# Mutating a nanobody against a Pseudobutyrivibrio UPF0102 protein

The target is UPF0102 protein SAMN02910384_00277 from Pseudobutyrivibrio.

Target sequence: MNNRKQGNDFEGLAADYLKRQGYDIIQQNFYCKMGEIDIVAKDESFLVFVEVKYRRTKSKGSAVEAVNFNKMRKICRCADVWLMQHKSPSDVSVRFDVVAIEEGHLSHFKNAFEYIPIC

Starting nanobody, numbered sequentially rather than by an antibody scheme: QVQLVESGGGLVQAGGSLRLSCAASGFTSGIVYFAWYRQAPGKQRELVAAISSFGVTYYADFVKGRFTISRGNAKNTVYLQMNSLSVEDTAVYYCATNKFPSGTNLKTYWGQGTQVTVSS

Here is the predicted structure of the unmutated complex.
């Protein structure tokens, strides 16, 4: 039984939006040593790792422009752990999306960044 | 694109140890993790252990602390140290990697396998 709200209100809004767009929500708030994945979802054949961002009233620029490379790398490392834990060796299309929420507006950026390998 | 070659298999008595090695060559950029899988006759291939490109490890429940996955200093060799072997560990052991060769497609690459046989 899951009566608890999933993370903060913005992550819940993003998950609801994705469900209405036909996504299957696999997991929310996956934590690992390297960081956190807000939403793991499936969009047809894509496995999608979703970062939820919101613009604070004192911030400049868009929420997408605020996702820096260090955060993208941490998301990728946490996705590595998620992929390892799910054990099935399979070919799969993987995508990293951002859901930006700004003053009640929700924007969904598909394939907002590509996988960043560890070098 | 990437080639995997296993070695170190063989016949061992129950309670014994073996160390498997997997050498990776070719284009290794974009590797997400290396893994060891095993397949006994008539059974499905199953995960034994995995290690990410940055050293995080995962073990199947049946391993129960008996096996250790590690990477060599050059990062292109992966090891599986197997201790306290039992007859149920008899299988062909496969090295595998999941990697992004480019774009969004995660691909699995497999080695040819190495036989481990545990006698009672």
């Amino acid at each position: 039984m899951n009566n608890r709200k999933q993370g903060n209100d913005f992550e819940g809004l993003a998950a609801d939006y994705l469900k209405r767009q036909g996504y299957d929500i696999i997991q929310q708030n996956f934590y690992c040593k390297m960081g956190e994945i807000d939403i793991v979802a499936k969009d047809e054949s894509f496995l999608v790792f979703v970062e939820v961002k919101y613009r604070r009233t004192k911030s400049k620029g868009s929420a997408v422009e605020a996702v820096n490379f260090n955060k993208m790398r941490k998301i990728c490392r946490c996705a590595d752990v998620w992929l390892m834990q799910h054990k099935s060796p399979s070919d799969v299309s993987v995508r990293f999306d951002v859901v930006a929420i700004e003053e009640g507006h929700l924007s969904h950026f598909k394939n907002a960044f590509e996988y960043i390998p560890i070098c | 694109q990437v080639q995997l070659v296993e070695s170190g298999g063989g016949l061992v008595q129950a309670g014994g140890s073996l160390r498997l090695s997997c050498a990776a060559s070719g284009f290794t950029s974009g590797i997400v993790y290396f893994a060891w899988y095993r397949q006994a006759p008539g059974k499905q291939r199953e995960l034994v252990a995995a290690i990410s490109s940055f050293g995080v490890t995962y073990y199947a429940d049946f391993v129960k602390g008996r096996f250790t996955i590690s990477r060599g200093n050059a990062k292109n060799t992966v090891y599986l140290q197997m201790n306290s072997l039992s007859v149920e560990d008899t299988a062909v052991y496969y090295c595998a990697t999941n990697k992004f060769p480019s774009g969004t497609n995660l691909k699995t690459y497999w080695g040819q396998g190495t036989q481990v046989t545990v006698s009672s």

All structures and binding outcomes here are computed predictions, not laboratory measurements.

1. Q: What does T108A do in the binder's CDR3? A: The mutant is predicted to bind more tightly and becomes the incumbent, the design that further mutations build on. Alanine gives up threonine's hydrogen bond to the backbone of target S90 and packs against that residue instead, keeping the contact with P89 and the backbone bond to D91. Binder Y37, A96 and L106 also gain contacts, so the smaller side chain may let the surfaces settle closer.

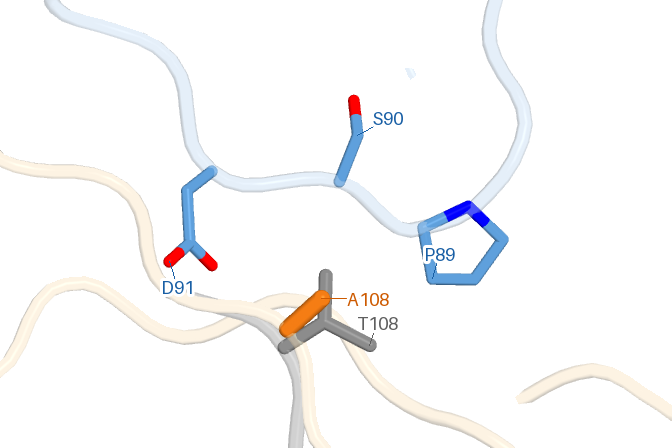
T108A beside target P89, S90 and D91, with the old side chain gray, the new one orange and target residues blue. Dashes in these pictures mark polar contacts in a single prediction; the text goes by what most predictions agree on, which may be fewer bonds.

2. Q: How does Y58N/N98L, spanning CDR2 and CDR3, fare? A: It is predicted to bind more tightly, and both mutations are kept. Position 58 loses its packing against target Q85, while position 98 loses its packing against target P89 and a hydrogen bond to the S90 backbone. Elsewhere, binder V56 meets target M84 and binder N105 bonds to target S93. The benefit may be indirect, and neither mutation can be credited alone.

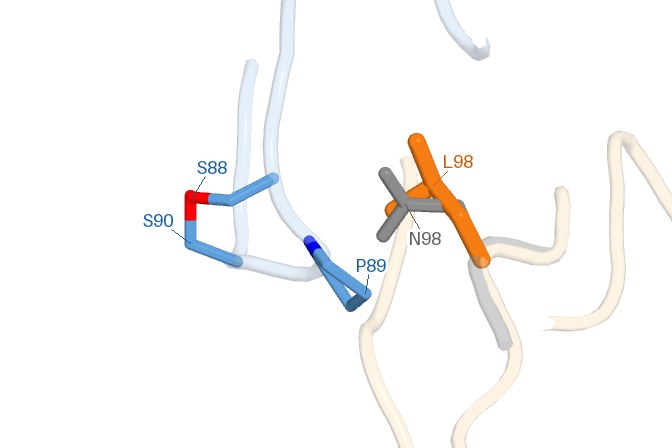
N98L near target S88, P89 and S90.

3. Q: What about G103A/N105K in CDR3? A: Predicted binding is about the same, so the incumbent stays. The new methyl group at 103 reaches target E114, but lysine lacks asparagine's hydrogen bond to target S93, and binder T104 stops packing against target F46 and V94. Gains and losses may cancel.

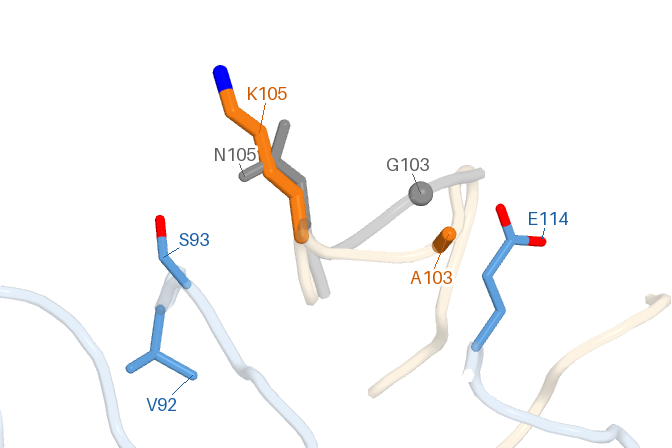
G103A/N105K with target V92, S93 and E114.

4. Q: What if G103A joins two CDR2 mutations, as S52T/S53T/G103A? A: This variant is predicted to bind about as tightly as the incumbent and is set aside. T52 adds target V81 to its contact with M84, T53 only grazes target I118, and A103 again meets target E114. Binder T104 loses the same packing as before.

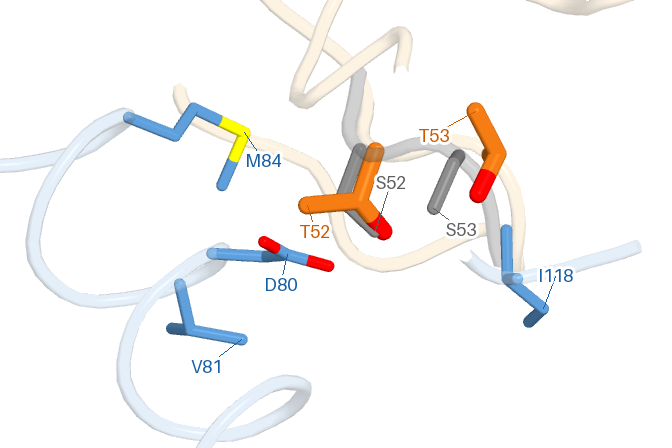
S52T/S53T with target D80, V81, M84 and I118.

5. Q: What does S52T do alone? A: It leaves predicted binding essentially unchanged and is not kept. Threonine, a methyl group larger than serine, rests on both V81 and M84 of the target helix. Target M84 gains binder N58 as a neighbour but loses binder V56, suggesting a reshuffle of contacts.

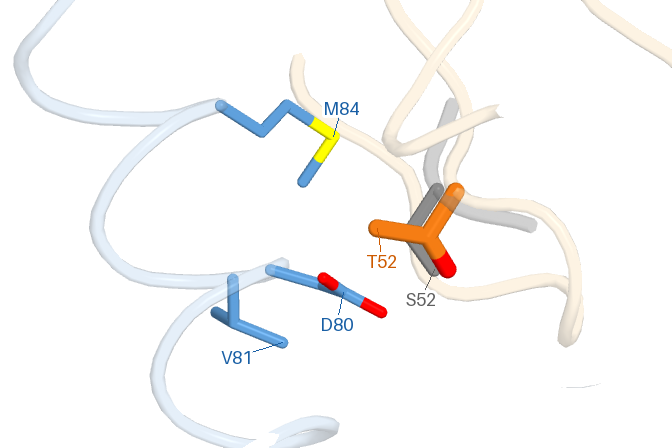
S52T beside target D80, V81 and M84.

6. Q: And N105K alone? A: Again the prediction hardly moves, and the incumbent remains. The hydrogen bond to target S93 disappears, and lysine merely brushes target D91, V92 and S93. That bond appears dispensable, or is offset by binder F54 regaining contact with target D80.

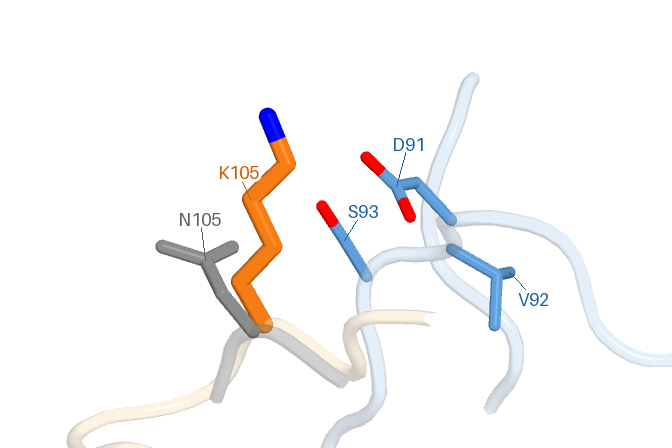
N105K beside target D91, V92 and S93.

7. Q: What follows from A50D/F54G/F100L in CDR2 and CDR3? A: The variant is predicted to bind far more weakly and is dropped. It has no reliable modelled pose, so only the old contacts offer clues. A50 lies against target M84, F54 against M34, R77, V81 and I118, and F100 against V94 and Y115. Adding a charge and removing two aromatic rings plausibly disrupts this largely hydrophobic packing.

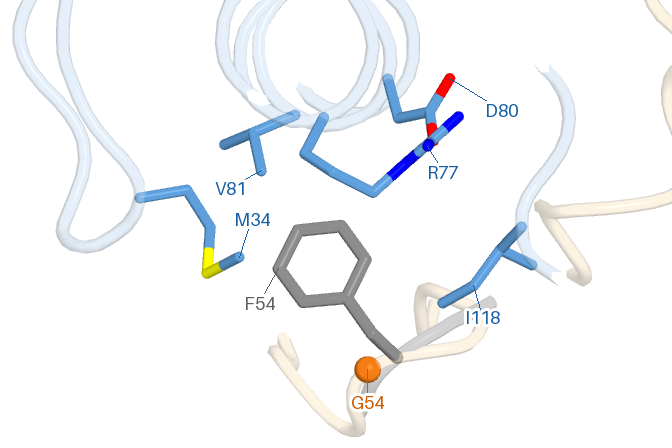
F54G, with the variant laid onto the earlier design's pose, among target M34, R77, D80, V81 and I118.

8. Q: How does T57W/T97M, also in CDR2 and CDR3, compare? A: It is predicted to bind much more weakly, so the incumbent stands. Both threonines only skim the target. Tryptophan packs against target M34, R77 and V81, while methionine finds no steady partner. The pose shifts, and binder V32 and Y33 both lose target L83, so the new packing may come at the expense of the existing fit.

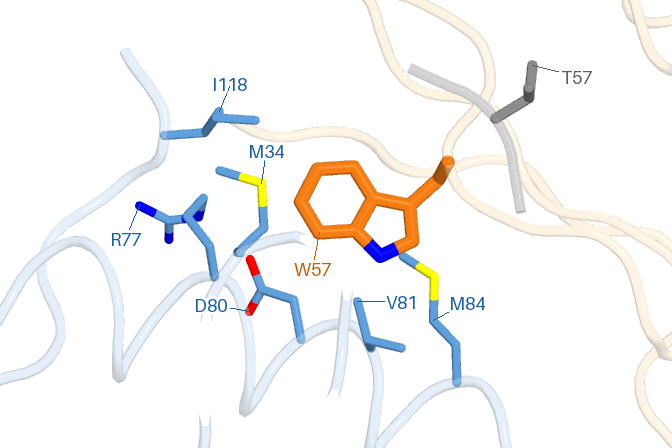
T57W, with the old binder laid onto the new pose, among target M34, R77, D80, V81, M84 and I118.

9. Q: What happens when L98N/A108T restores two starting CDR3 residues? A: The design is predicted to bind far more weakly, so L98 and A108 stay. Threonine hydrogen-bonds to the backbone of target P89 and S90, but P89 loses its packing with binder A96 and its bond to binder W110. This agrees with step 1 that alanine suits position 108, though position 98 may contribute too.

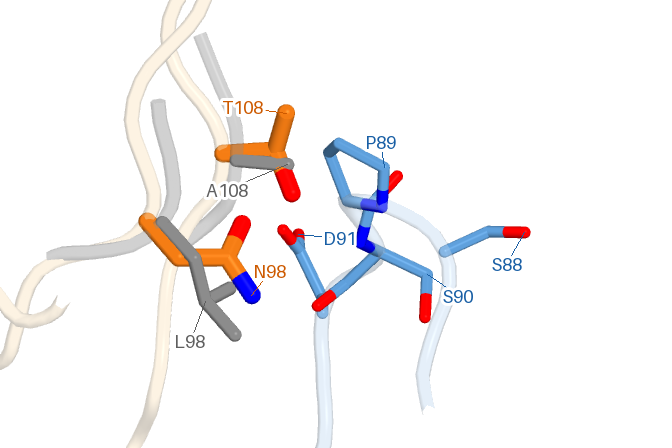
L98N/A108T with target S88, P89, S90 and D91.

10. Q: What does the combination S52T/S53T/N105K do? A: It is predicted to bind more tightly and becomes the incumbent. T52 spans target D80, V81 and M84, where serine packs only against M84, while T53 and K105 remain marginal contacts. Binder F54, N58 and K107 gain packing against target D80, M84 and D91, respectively. All three mutations appear in earlier neutral steps, and the contacts do not clearly explain why this combination differs.

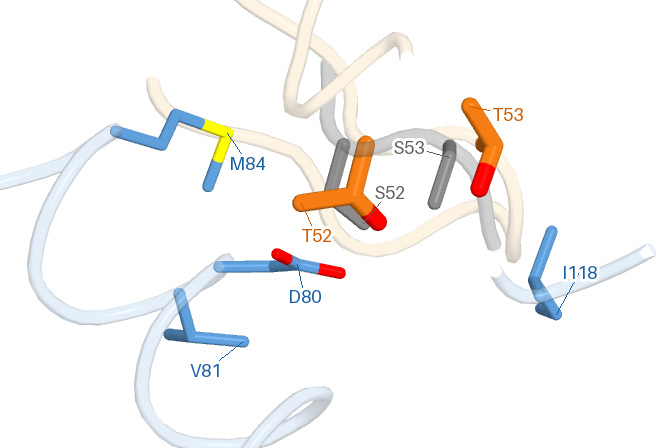
S52T/S53T beside target D80, V81, M84 and I118.

11. Q: How about G30N/S102G, in CDR1 and CDR3? A: No real change in binding is predicted, and neither mutation is kept. Asparagine packs against target P117, which glycine only grazes, and position 102 has no lasting target contact either way. Both sites seem peripheral.

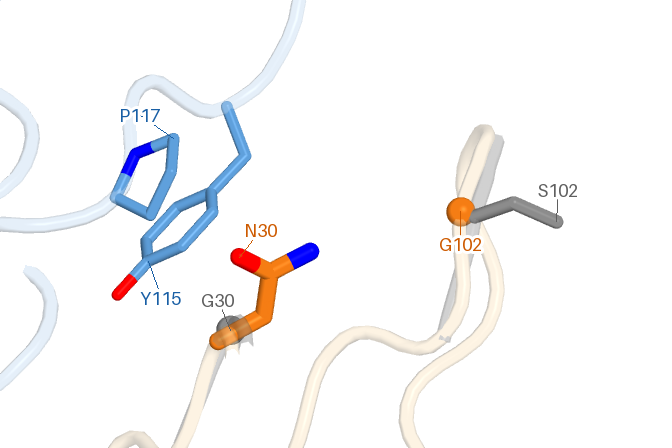
G30N/S102G with target Y115 and P117.

12. Q: What comes of S29K/V32W/F100W in the same two loops? A: This mutant is predicted to bind far more weakly and is discarded. Position 29 loses its faint touch on target P117. Both tryptophans keep their predecessors' partners, and W100 adds a hydrogen bond to target Y115, but binder T52 loses target V81. The larger rings may crowd the interface, although the contacts hardly account for so large a drop.

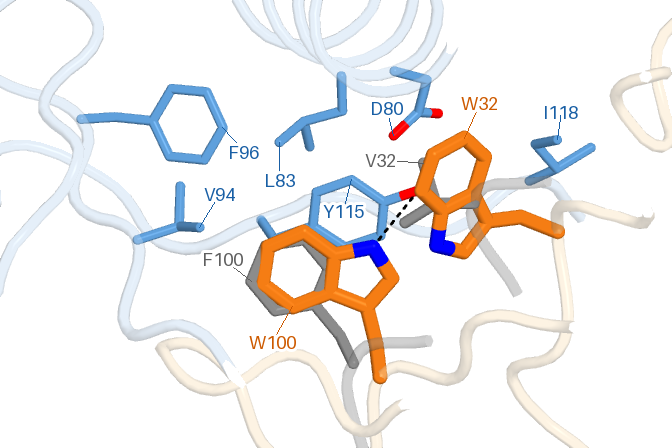
V32W/F100W among target D80, L83, V94, F96, Y115 and I118.

13. Q: Where does T52Y/K105G, in CDR2 and CDR3, lead? A: To a design predicted to bind much more weakly, which is not kept. Tyrosine adds hydrogen bonds to target R77 and D80, but binder F54 loses target R77, D80 and V81, as though one ring displaces the other. Glycine, like lysine, makes little contact at 105, but it could loosen CDR3.

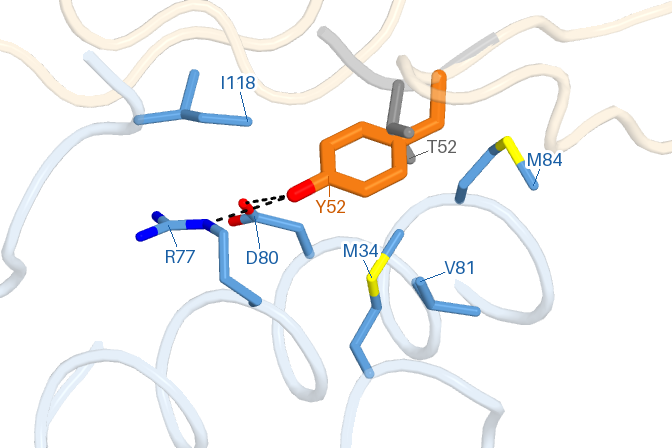
T52Y among target M34, R77, D80, V81, M84 and I118.

14. Q: What is the effect of V56F in CDR2? A: Predicted binding stays level, and valine remains. Phenylalanine keeps target K33 and V81 and trades M84 for M34. Exchanging one methionine contact for another suggests room for either hydrophobic side chain.

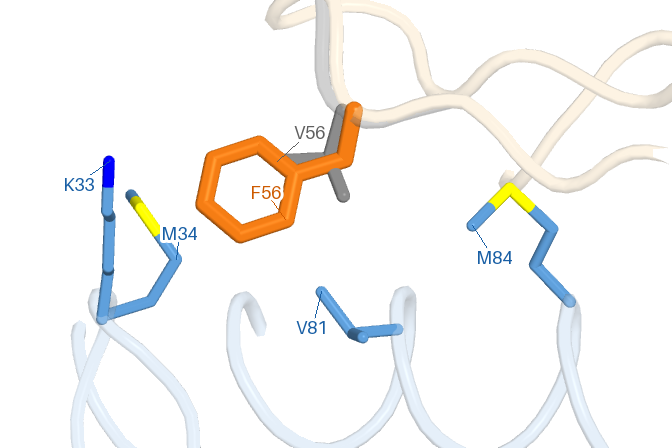
V56F with target K33, M34, V81 and M84.

15. Q: What does Y33S do in CDR1? A: With serine, the binder is predicted to bind far more weakly, so tyrosine stays. Y33 packs against target L83, M84 and P89 and hydrogen-bonds to the K87 backbone. Serine holds none of these contacts, presumably because it lacks the ring's reach and surface. The salt bridge between binder K107 and target D91 also goes.

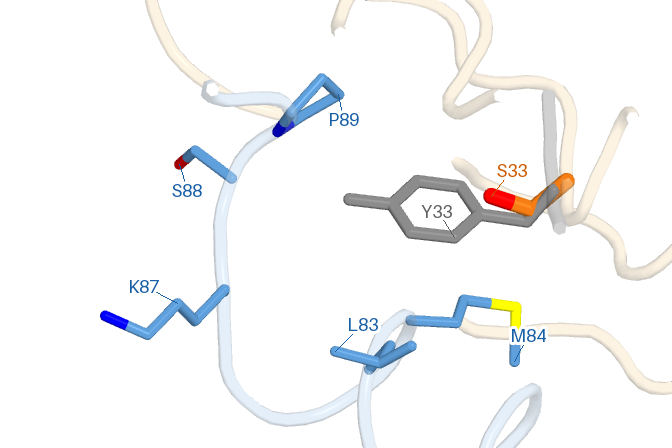
Y33S beside target L83, M84, K87, S88 and P89.

16. Q: How does V32D/F100R, in CDR1 and CDR3, turn out? A: It is predicted to bind much more weakly and is rejected. In the incumbent, V32 rests on target D80 and L83, and F100 on target V94 and Y115. The variant cannot be placed with confidence, but aspartate could be repelled by target D80, and arginine probably replaces hydrophobic ring packing poorly.

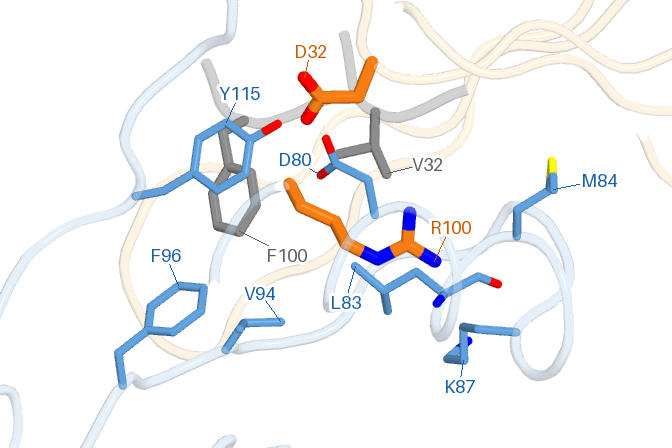
V32D/F100R, with the variant laid onto the earlier design's pose, near target D80, L83, M84, K87, V94, F96 and Y115.

17. Q: What about Y33D/T104F in those same loops? A: The pair is predicted to bind more weakly, leaving the incumbent in place. Aspartate keeps target M84 and forms a salt bridge with K87, but loses L83 and P89. F104 retains the backbone bond to target V94 and adds packing against target F46. Either new contact might explain why the loss is milder than with Y33S.

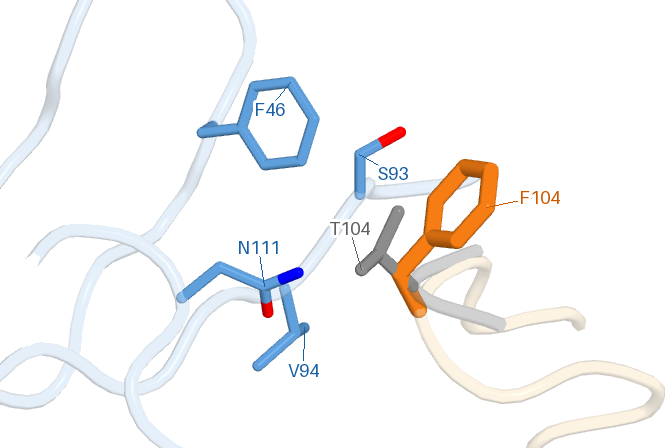
T104F with target F46, S93, V94 and N111.

The best design overall comes from step 10 and carries S52T/S53T/Y58N/N98L/N105K/T108A. It is predicted to bind far more tightly than the starting nanobody, with a confidently modelled interface.

Final sequence: QVQLVESGGGLVQAGGSLRLSCAASGFTSGIVYFAWYRQAPGKQRELVAAITTFGVTNYADFVKGRFTISRGNAKNTVYLQMNSLSVEDTAVYYCATLKFPSGTKLKAYWGQGTQVTVSS

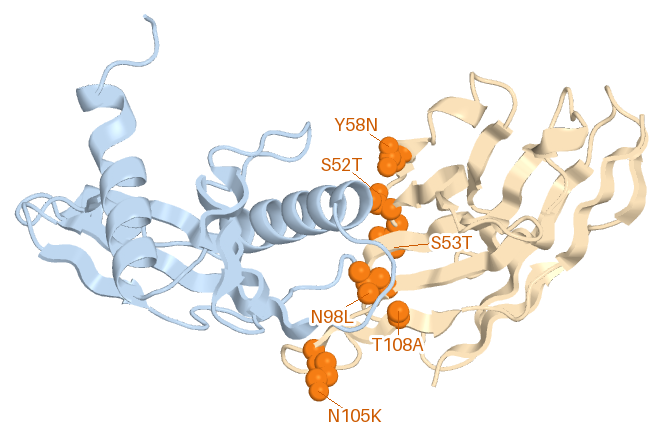
The whole final complex, with the target pale blue, the binder pale orange and side chains that differ from the start as orange spheres.

Against this target, the predictions favor hydrophobic packing along the helix that carries D80, V81, L83 and M84. Tyrosine at binder position 33 has the most direct support. Binder F54 at the helix and F100 against target V94 and Y115 also look important, though they are only ever mutated alongside other residues. Compact side chains fit around these rings, as with binder V32, A50 and T52, while position 56 accepts valine or phenylalanine.

Along the neighbouring target loop and strand, the favored design surrounds P89 with binder Y33, Y37, A96, W110 and a small alanine at 108. Binder T104, L106 and A108 supply backbone hydrogen bonds, and the positive charge of K107 pairs with target D91. The predictions argue against shrinking binder Y33, and against combinations that put charges at 32, 50 or 100 or bulky rings at 32, 52 or 57. An added hydrogen bond is no guarantee of tighter predicted binding when existing packing is lost with it.